# Side-chain chemistry at a nanobody interface with surfactin synthase subunit 3

The site considered on surfactin synthase subunit 3 places hydrophobic side chains beside charged and polar ones, across helices and loops. A binder must cover this mixed surface while compensating any polar group it takes out of water.

Target sequence: MIQQKINQIWGRALKLEDISDDDDFFALGGHSLIMATVQTAIHDEIGIEIPMDELFRHPTVRSISAYAESRLAVS

Starting nanobody: EVQLVESGGGLVQPGGSLTLSCAASGSVSSIEFTAWYRQAPGKKRELVAEINRAGSTVYMDSVKGRFTISRDNAKNSVYLQMNSLRAEDTAVYYCAALERLAPHTRELHWGQGTLVTVSS

The two are predicted to dock like this:
């Protein structure tokens, strides 16, 4: 599941366990360097290139996963 | 809406220094962080430095100890002091600001960029 994979990616990048899919990236201590790491991991592990603008626009695991699923559905 | 205007780019010799400025206008109270990105020809845009509302800073490894990001709240401006410049620092430098529109809604705003050329 894309959402579960993205949750795991966030956990590794933020060095946190048990992240809720509705937690805000920046409230968890995220910043742009960590988000760039997330972008790379999503590309390497899921095969999707998500622009930084979209990663910031969708700052929860649930919201960015919905974006990623919409990209896969049309490509 | 947030608008960003960069300035301070130019031609400088290796080992030299430049200060980049980013002036913000509009919804400046909603900015969560301001960052400098750069893009060299044929490369993707990469984060250089970021400063958040609390004043915490983050730097990419290759610029640590050489670049300093700072903020002047009275002027709604963020600065990038670049010292010990190298040829690989040549790029268009972009100011970016993350605006919080709602608890879980953000918009990233970009300036038009300022060119830094490091060449002998």
């Amino acid at each position: 599941m894309i959402q579960q994979k993205i949750n795991q990616i966030w956990g590794r990048a933020l060095k946190l366990e048990d992240i809720s899919d509705d937690d805000d990236f920046f409230a968890l201590g995220g910043h742009s360097l960590i988000m760039a790491t997330v972008q790379t991991a999503i590309h390497d592990e899921i095969g999707i290139e998500i622009p930084m603008d979209e990663l910031f626009r969708h700052p929860t695991v649930r919201s960015i996963s919905a974006y990623a699923e919409s990209r896969l559905a049309v490509s | 809406e947030v608008q960003l205007v960069e300035s301070g780019g130019g031609l400088v010799q290796p080992g030299g220094s430049l200060t980049l400025s980013c002036a913000a206008s509009g919804s400046v109270s909603s900015i969560e962080f301001t960052a400098w990105y750069r893009q060299a020809p044929g490369k993707k845009r990469e984060l250089v430095a970021e400063i958040n509302r609390a004043g915490s800073t983050v730097y990419m490894d290759s610029v640590k100890g050489r670049f300093t990001i700072s903020r002047d709240n009275a002027k709604n401006s963020v600065y990038l002091q670049m010292n010990s410049l190298r040829a690989e620092d040549t790029a268009v430098y972009y100011c970016a600001a993350l605006e919080r529109l709602a608890p879980h809604t953000r918009e990233l705003h970009w300036g038009q960029g300022t060119l830094v050329t490091v060449s002998s």

The structures and binding effects described here come from computation, not measurement. Numbering runs sequentially along each chain and follows no antibody scheme. Each mutant is compared with the parent, the best design so far, which is retained unless a replacement is stated.

## CDR3 and CDR2 at the target surface

The first swap examined is L108K, in CDR3, where leucine rests against target Asp53 and Phe56. Predicted binding is greatly diminished by it. The mutant cannot be placed reliably, so the reason is an inference: burying a charge beside a phenyl ring probably costs more than the nearby aspartate repays.

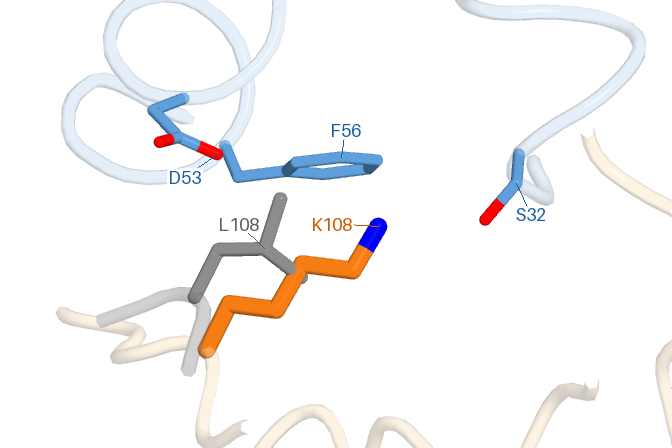
L108K near target Ser32, Asp53 and Phe56, with the old side chain gray, the new one orange and target residues blue. In every panel, a dashed line is a polar contact in that particular model; only those that persist from model to model count as bonds in the text.

R106H replaces a CDR3 arginine that forms a salt bridge with target Asp24 and lies against Phe26. In the model, this mutant looks like a worse binder than the parent. Its pose is uncertain; histidine, shorter and mostly neutral, may be unable to serve both partners.

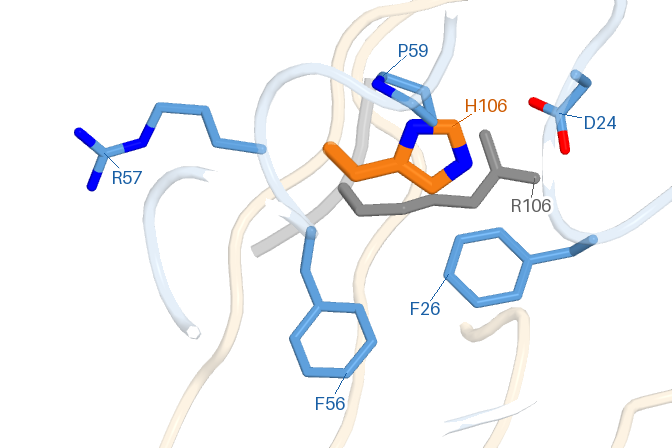
R106H with target Asp24, Phe26 and their neighbours.

E50D and Y59W alter CDR2, where Glu50 hydrogen-bonds to the backbone and side chain of target Ser32, and Tyr59 grazes target Leu33. Calculation suggests poorer binding. No dependable pose emerges. Aspartate may fall short of the serine, but the effects of the two swaps cannot be separated.

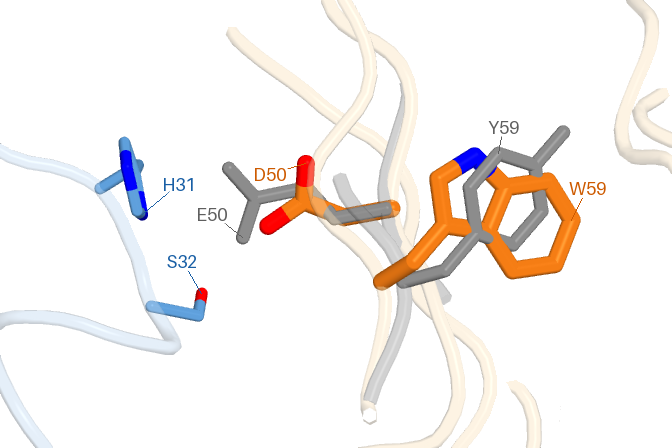
The E50D, Y59W mutant overlaid on the parent's pose, by target His31 and Ser32.

R106K keeps the charge of the arginine that meets target Asp24 and Phe26. Predicted binding after this swap is reduced. Lysine retains both contacts and adds target Pro59, but binder His104 loses its hydrogen bond and packing with Asp24. Charge alone seems insufficient to preserve the loop's arrangement.

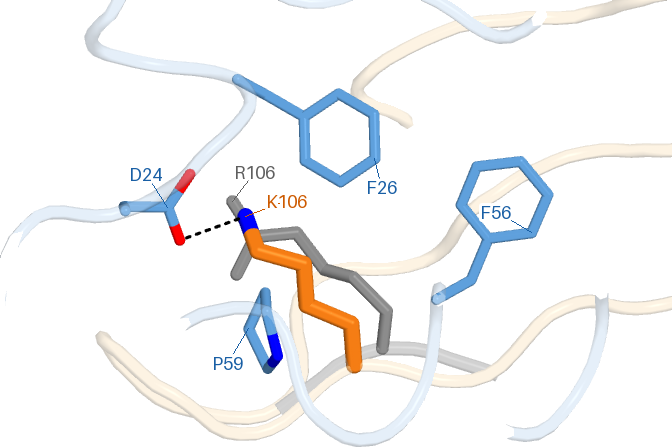
R106K among target Asp24, Phe26, Phe56 and Pro59.

E50V exchanges the glutamate bonded to target Ser32 for a small hydrophobic residue. With it, computed affinity falls steeply. The model settles on no clear pose, but valine's side chain cannot accept hydrogen bonds and plausibly leaves the serine unsatisfied.

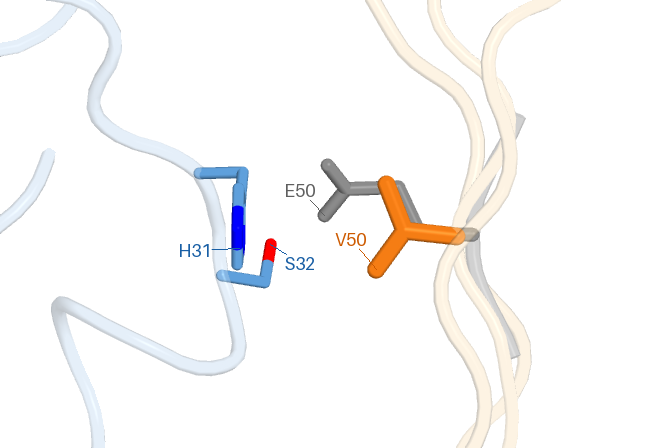
E50V overlaid on the parent's pose, by target His31 and Ser32.

R106W puts an indole in place of the arginine spanning target Asp24 and Phe26. When it is applied, binding is expected to weaken greatly. The geometry is unresolved; the rigid double ring may be too broad for this space.

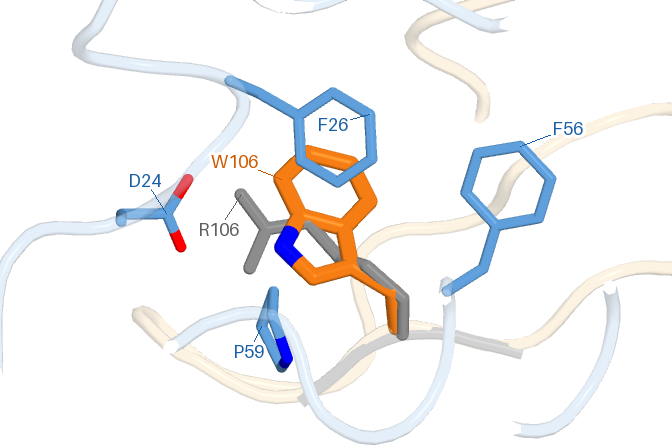
R106W overlaid on the parent's pose, with target Asp24, Phe26, Phe56 and Pro59.

## The target's phenylalanines and their surroundings

F33L changes a CDR1 ring that sits against target Phe26 and Phe56. Modelled binding is diminished by it. The leucine only brushes target Phe26 and Ser32, suggesting that it lacks the reach and flat surface to engage both rings.

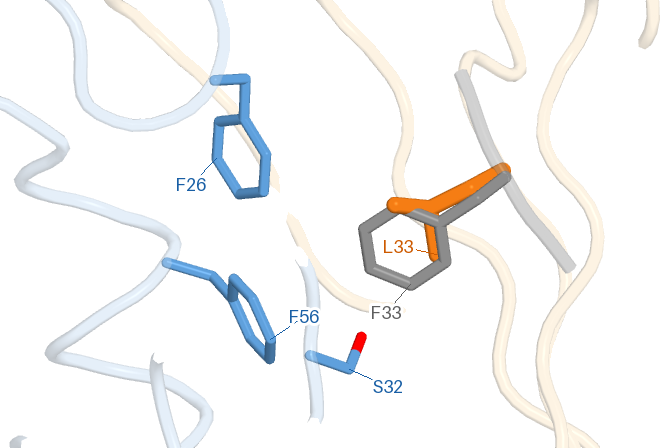
F33L with target Phe26, Ser32 and Phe56.

P103N and E107D change two CDR3 residues: a proline that skims target Asp24 and a glutamate paired with target Arg57. The mutant is predicted to bind about as well as the parent, and neither swap is kept. Asp107 preserves the salt bridge, Asn103 finds no lasting partner, and binder His104 releases Asp24. That histidine contact may therefore be dispensable here.

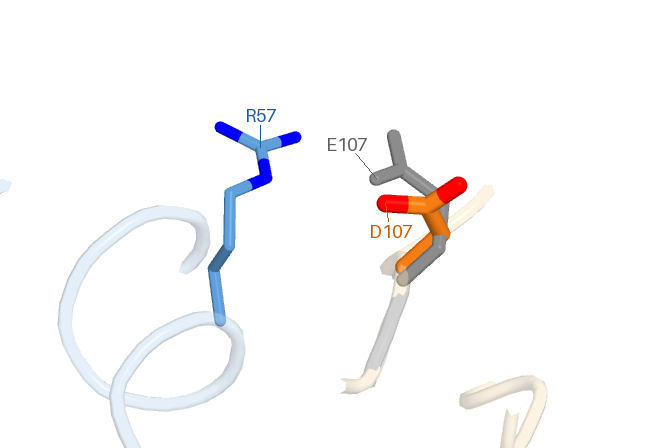
E107D beside target Arg57.

L108V shortens the leucine that meets target Asp53 and Phe56. Calculation points to poorer binding. Valine still touches both, while binder Arg106 shifts from target Phe26 to Pro59. A shorter, β-branched residue probably fills the space less well, so hydrophobicity alone seems inadequate.

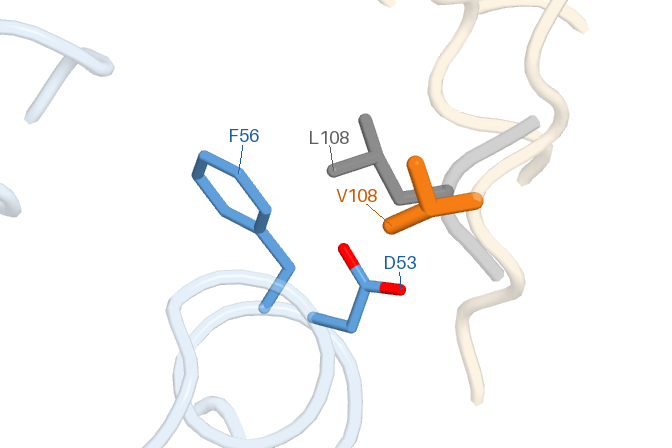
L108V against target Asp53 and Phe56.

## The target's loops and adjoining helices

S56R replaces a CDR2 serine that has no persistent contact with the target. Predicted binding after the swap is improved, and this mutant becomes the parent. The arginine lightly touches target Gly29, Gly30 and His31. Its length may let it approach exposed backbone, although such faint contacts do not fully explain the gain.

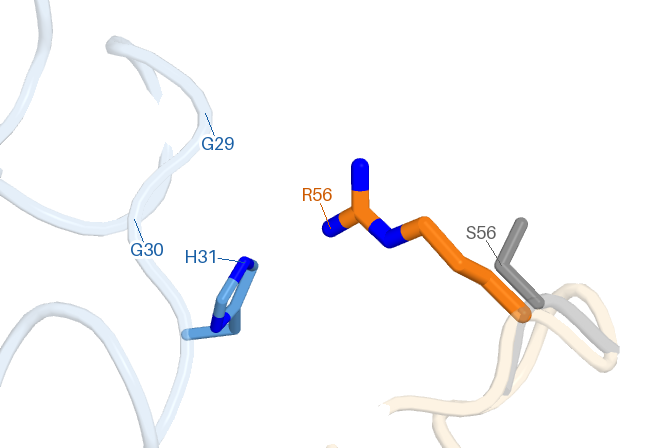
S56R near target Gly29, Gly30 and His31.

V58H and H104V replace a CDR2 valine lying against target His31 and the CDR3 histidine hydrogen-bonded to target Asp24. With both, modelled affinity drops sharply. His58 contacts target His31 and Leu33, whereas Val104 only grazes Asp24 and Pro59. Poor coverage of the aspartate or burial of the polar His58 could be responsible; neither is isolated.

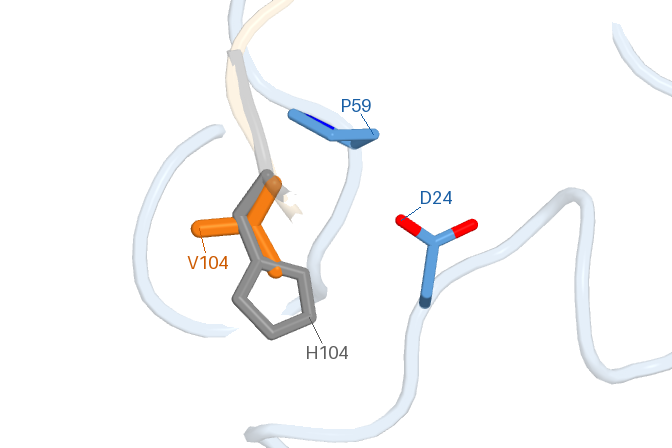
H104V with target Asp24 and Pro59.

F33L is now made in the Arg56 parent, whose Phe33 rests on target Phe56. Binding is expected to weaken markedly. Leucine again makes only glancing contact with target Phe26 and Ser32, which supports a need for the ring in both backgrounds.

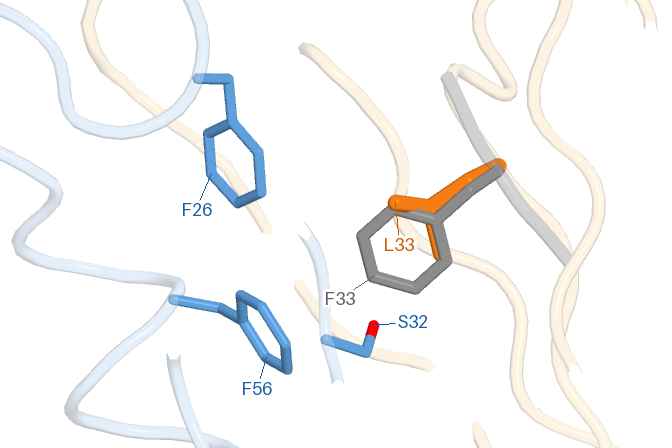
F33L in the Arg56 background, with target Phe26, Ser32 and Phe56.

H104M and R106Y replace the histidine and arginine that bond to target Asp24; in this parent the arginine also meets Phe26 and Pro59. Predicted binding is enhanced by the pair, and both pass into the new parent. Met104 lies against Asp24, while Tyr106 hydrogen-bonds to it and packs with Asp24, Phe26 and Pro59. Binder Glu107 loses its salt bridge to target Arg57. Tyrosine may combine ring and donor at a spacing that histidine and tryptophan cannot match, although the gain belongs to the swaps jointly.

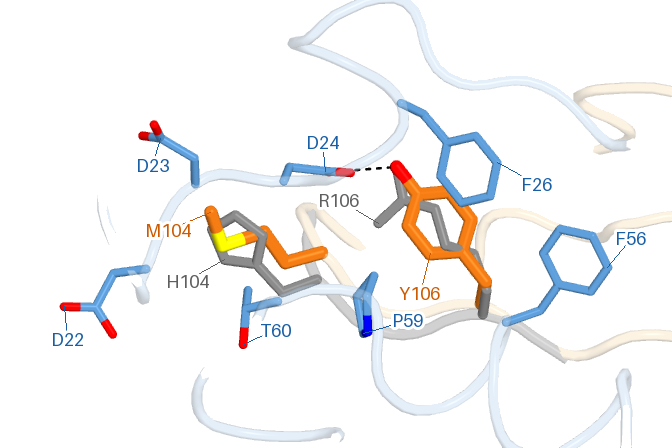
R106Y and H104M amid target residues including Asp24, Phe26 and Pro59.

Y106N substitutes a small amide for the phenol that engages target Asp24, Phe26 and Pro59. The modelled mutant looks like a worse binder than the parent. Asn106 instead hydrogen-bonds to the backbone of target Phe56, and binder Arg100 pairs with Asp24. These polar contacts apparently cannot replace the tyrosine's packing and reach.

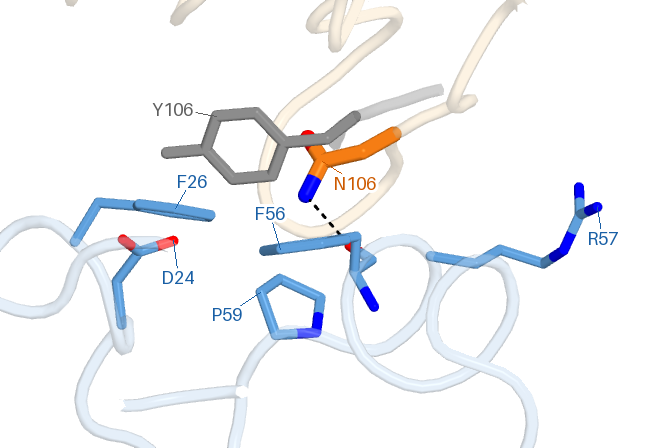
Y106N with target Asp24, Phe26, Phe56, Arg57 and Pro59.

M104N and E107L replace the methionine resting on target Asp24 and a glutamate now without a steady partner. Calculation suggests much poorer binding. Asn104 hydrogen-bonds to Asp24, and Leu107 scarcely reaches target Arg57. Lost methionine packing, an exposed leucine or both may outweigh the new bond.

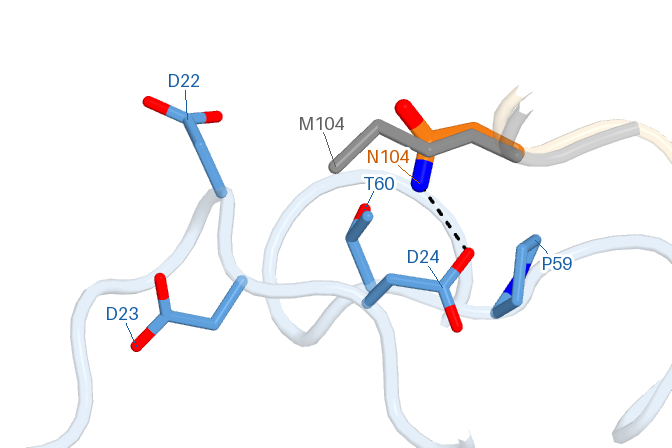
M104N near target Asp22, Asp23, Asp24, Pro59 and Thr60.

## The flanks of the aromatic patch

E32F changes a CDR1 glutamate that makes no sustained target contact. With it, predicted affinity rises, and the mutant becomes the parent. The new ring settles against target Phe26, probably extending the hydrophobic cluster formed by binder Phe33 and Leu98. Removing a negative charge near an acidic surface may also help.

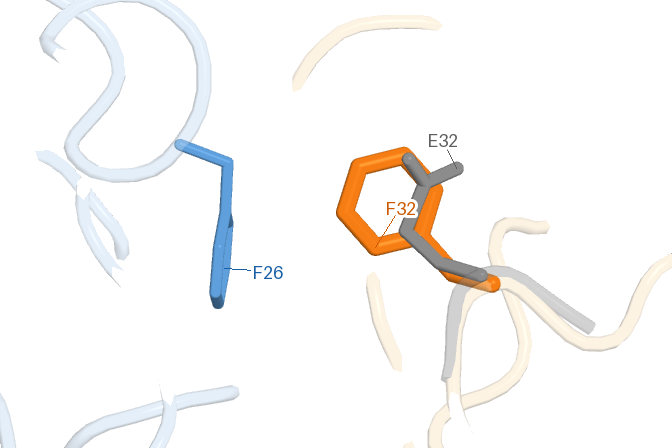
E32F beside target Phe26.

L108R replaces the leucine that now contacts target Met52, Asp53 and Phe56. When it is applied, binding is expected to weaken severely. Arginine forms a salt bridge with Asp53 and still meets Phe56, but leaves Met52. Binder Trp110 loses its hydrogen bond to Asp53, binder Lys44 its pairing with target Glu49, and binder Glu50 its packing with target Ser32. New contacts from binder Val58 and Met104, to target Leu33 and Thr60 respectively, do not compensate. As with lysine, a long cation seems to disturb a closely fitted hydrophobic site.

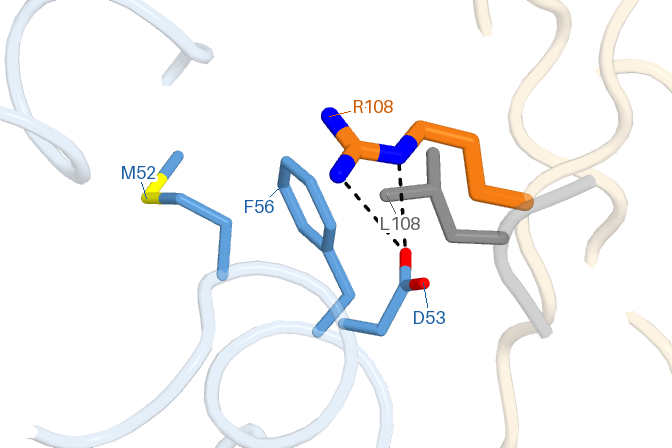
L108R against target Met52, Asp53 and Phe56.

## The interface as a whole

The best design carries E32F, S56R, H104M and R106Y, and is predicted to bind far better than the starting nanobody, through a confidently modelled interface.

Final sequence: EVQLVESGGGLVQPGGSLTLSCAASGSVSSIFFTAWYRQAPGKKRELVAEINRAGRTVYMDSVKGRFTISRDNAKNSVYLQMNSLRAEDTAVYYCAALERLAPMTYELHWGQGTLVTVSS

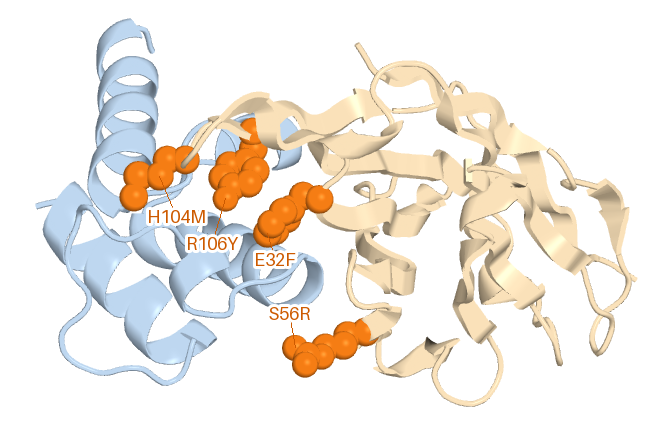
The final complex, with the target pale blue, the binder pale orange and side chains that differ from the start as orange spheres.

The predictions favor hydrophobic cover for target Phe26 and Phe56, supplied by aromatic rings at binder positions 32 and 33 and leucine at 108, alongside the unvaried Leu98. Around target Asp24 they favor Met104 together with Tyr106, which combine packing with a hydrogen bond. Binder position 50 is best served by glutamate, whose carboxylate reaches target Ser32, and arginine is preferred to serine at binder position 56. Binder Val58 meets target His31, while framework Lys44, Leu47 and Trp110 add contacts whose importance is untested.

The predictions disfavor a cation or a shorter chain at binder position 108, leucine at 33 and valine at 50. At 106, neither a positive charge nor a ring is sufficient in itself. Across this site, a new salt bridge or hydrogen bond appears to be a poor exchange for well-fitted packing.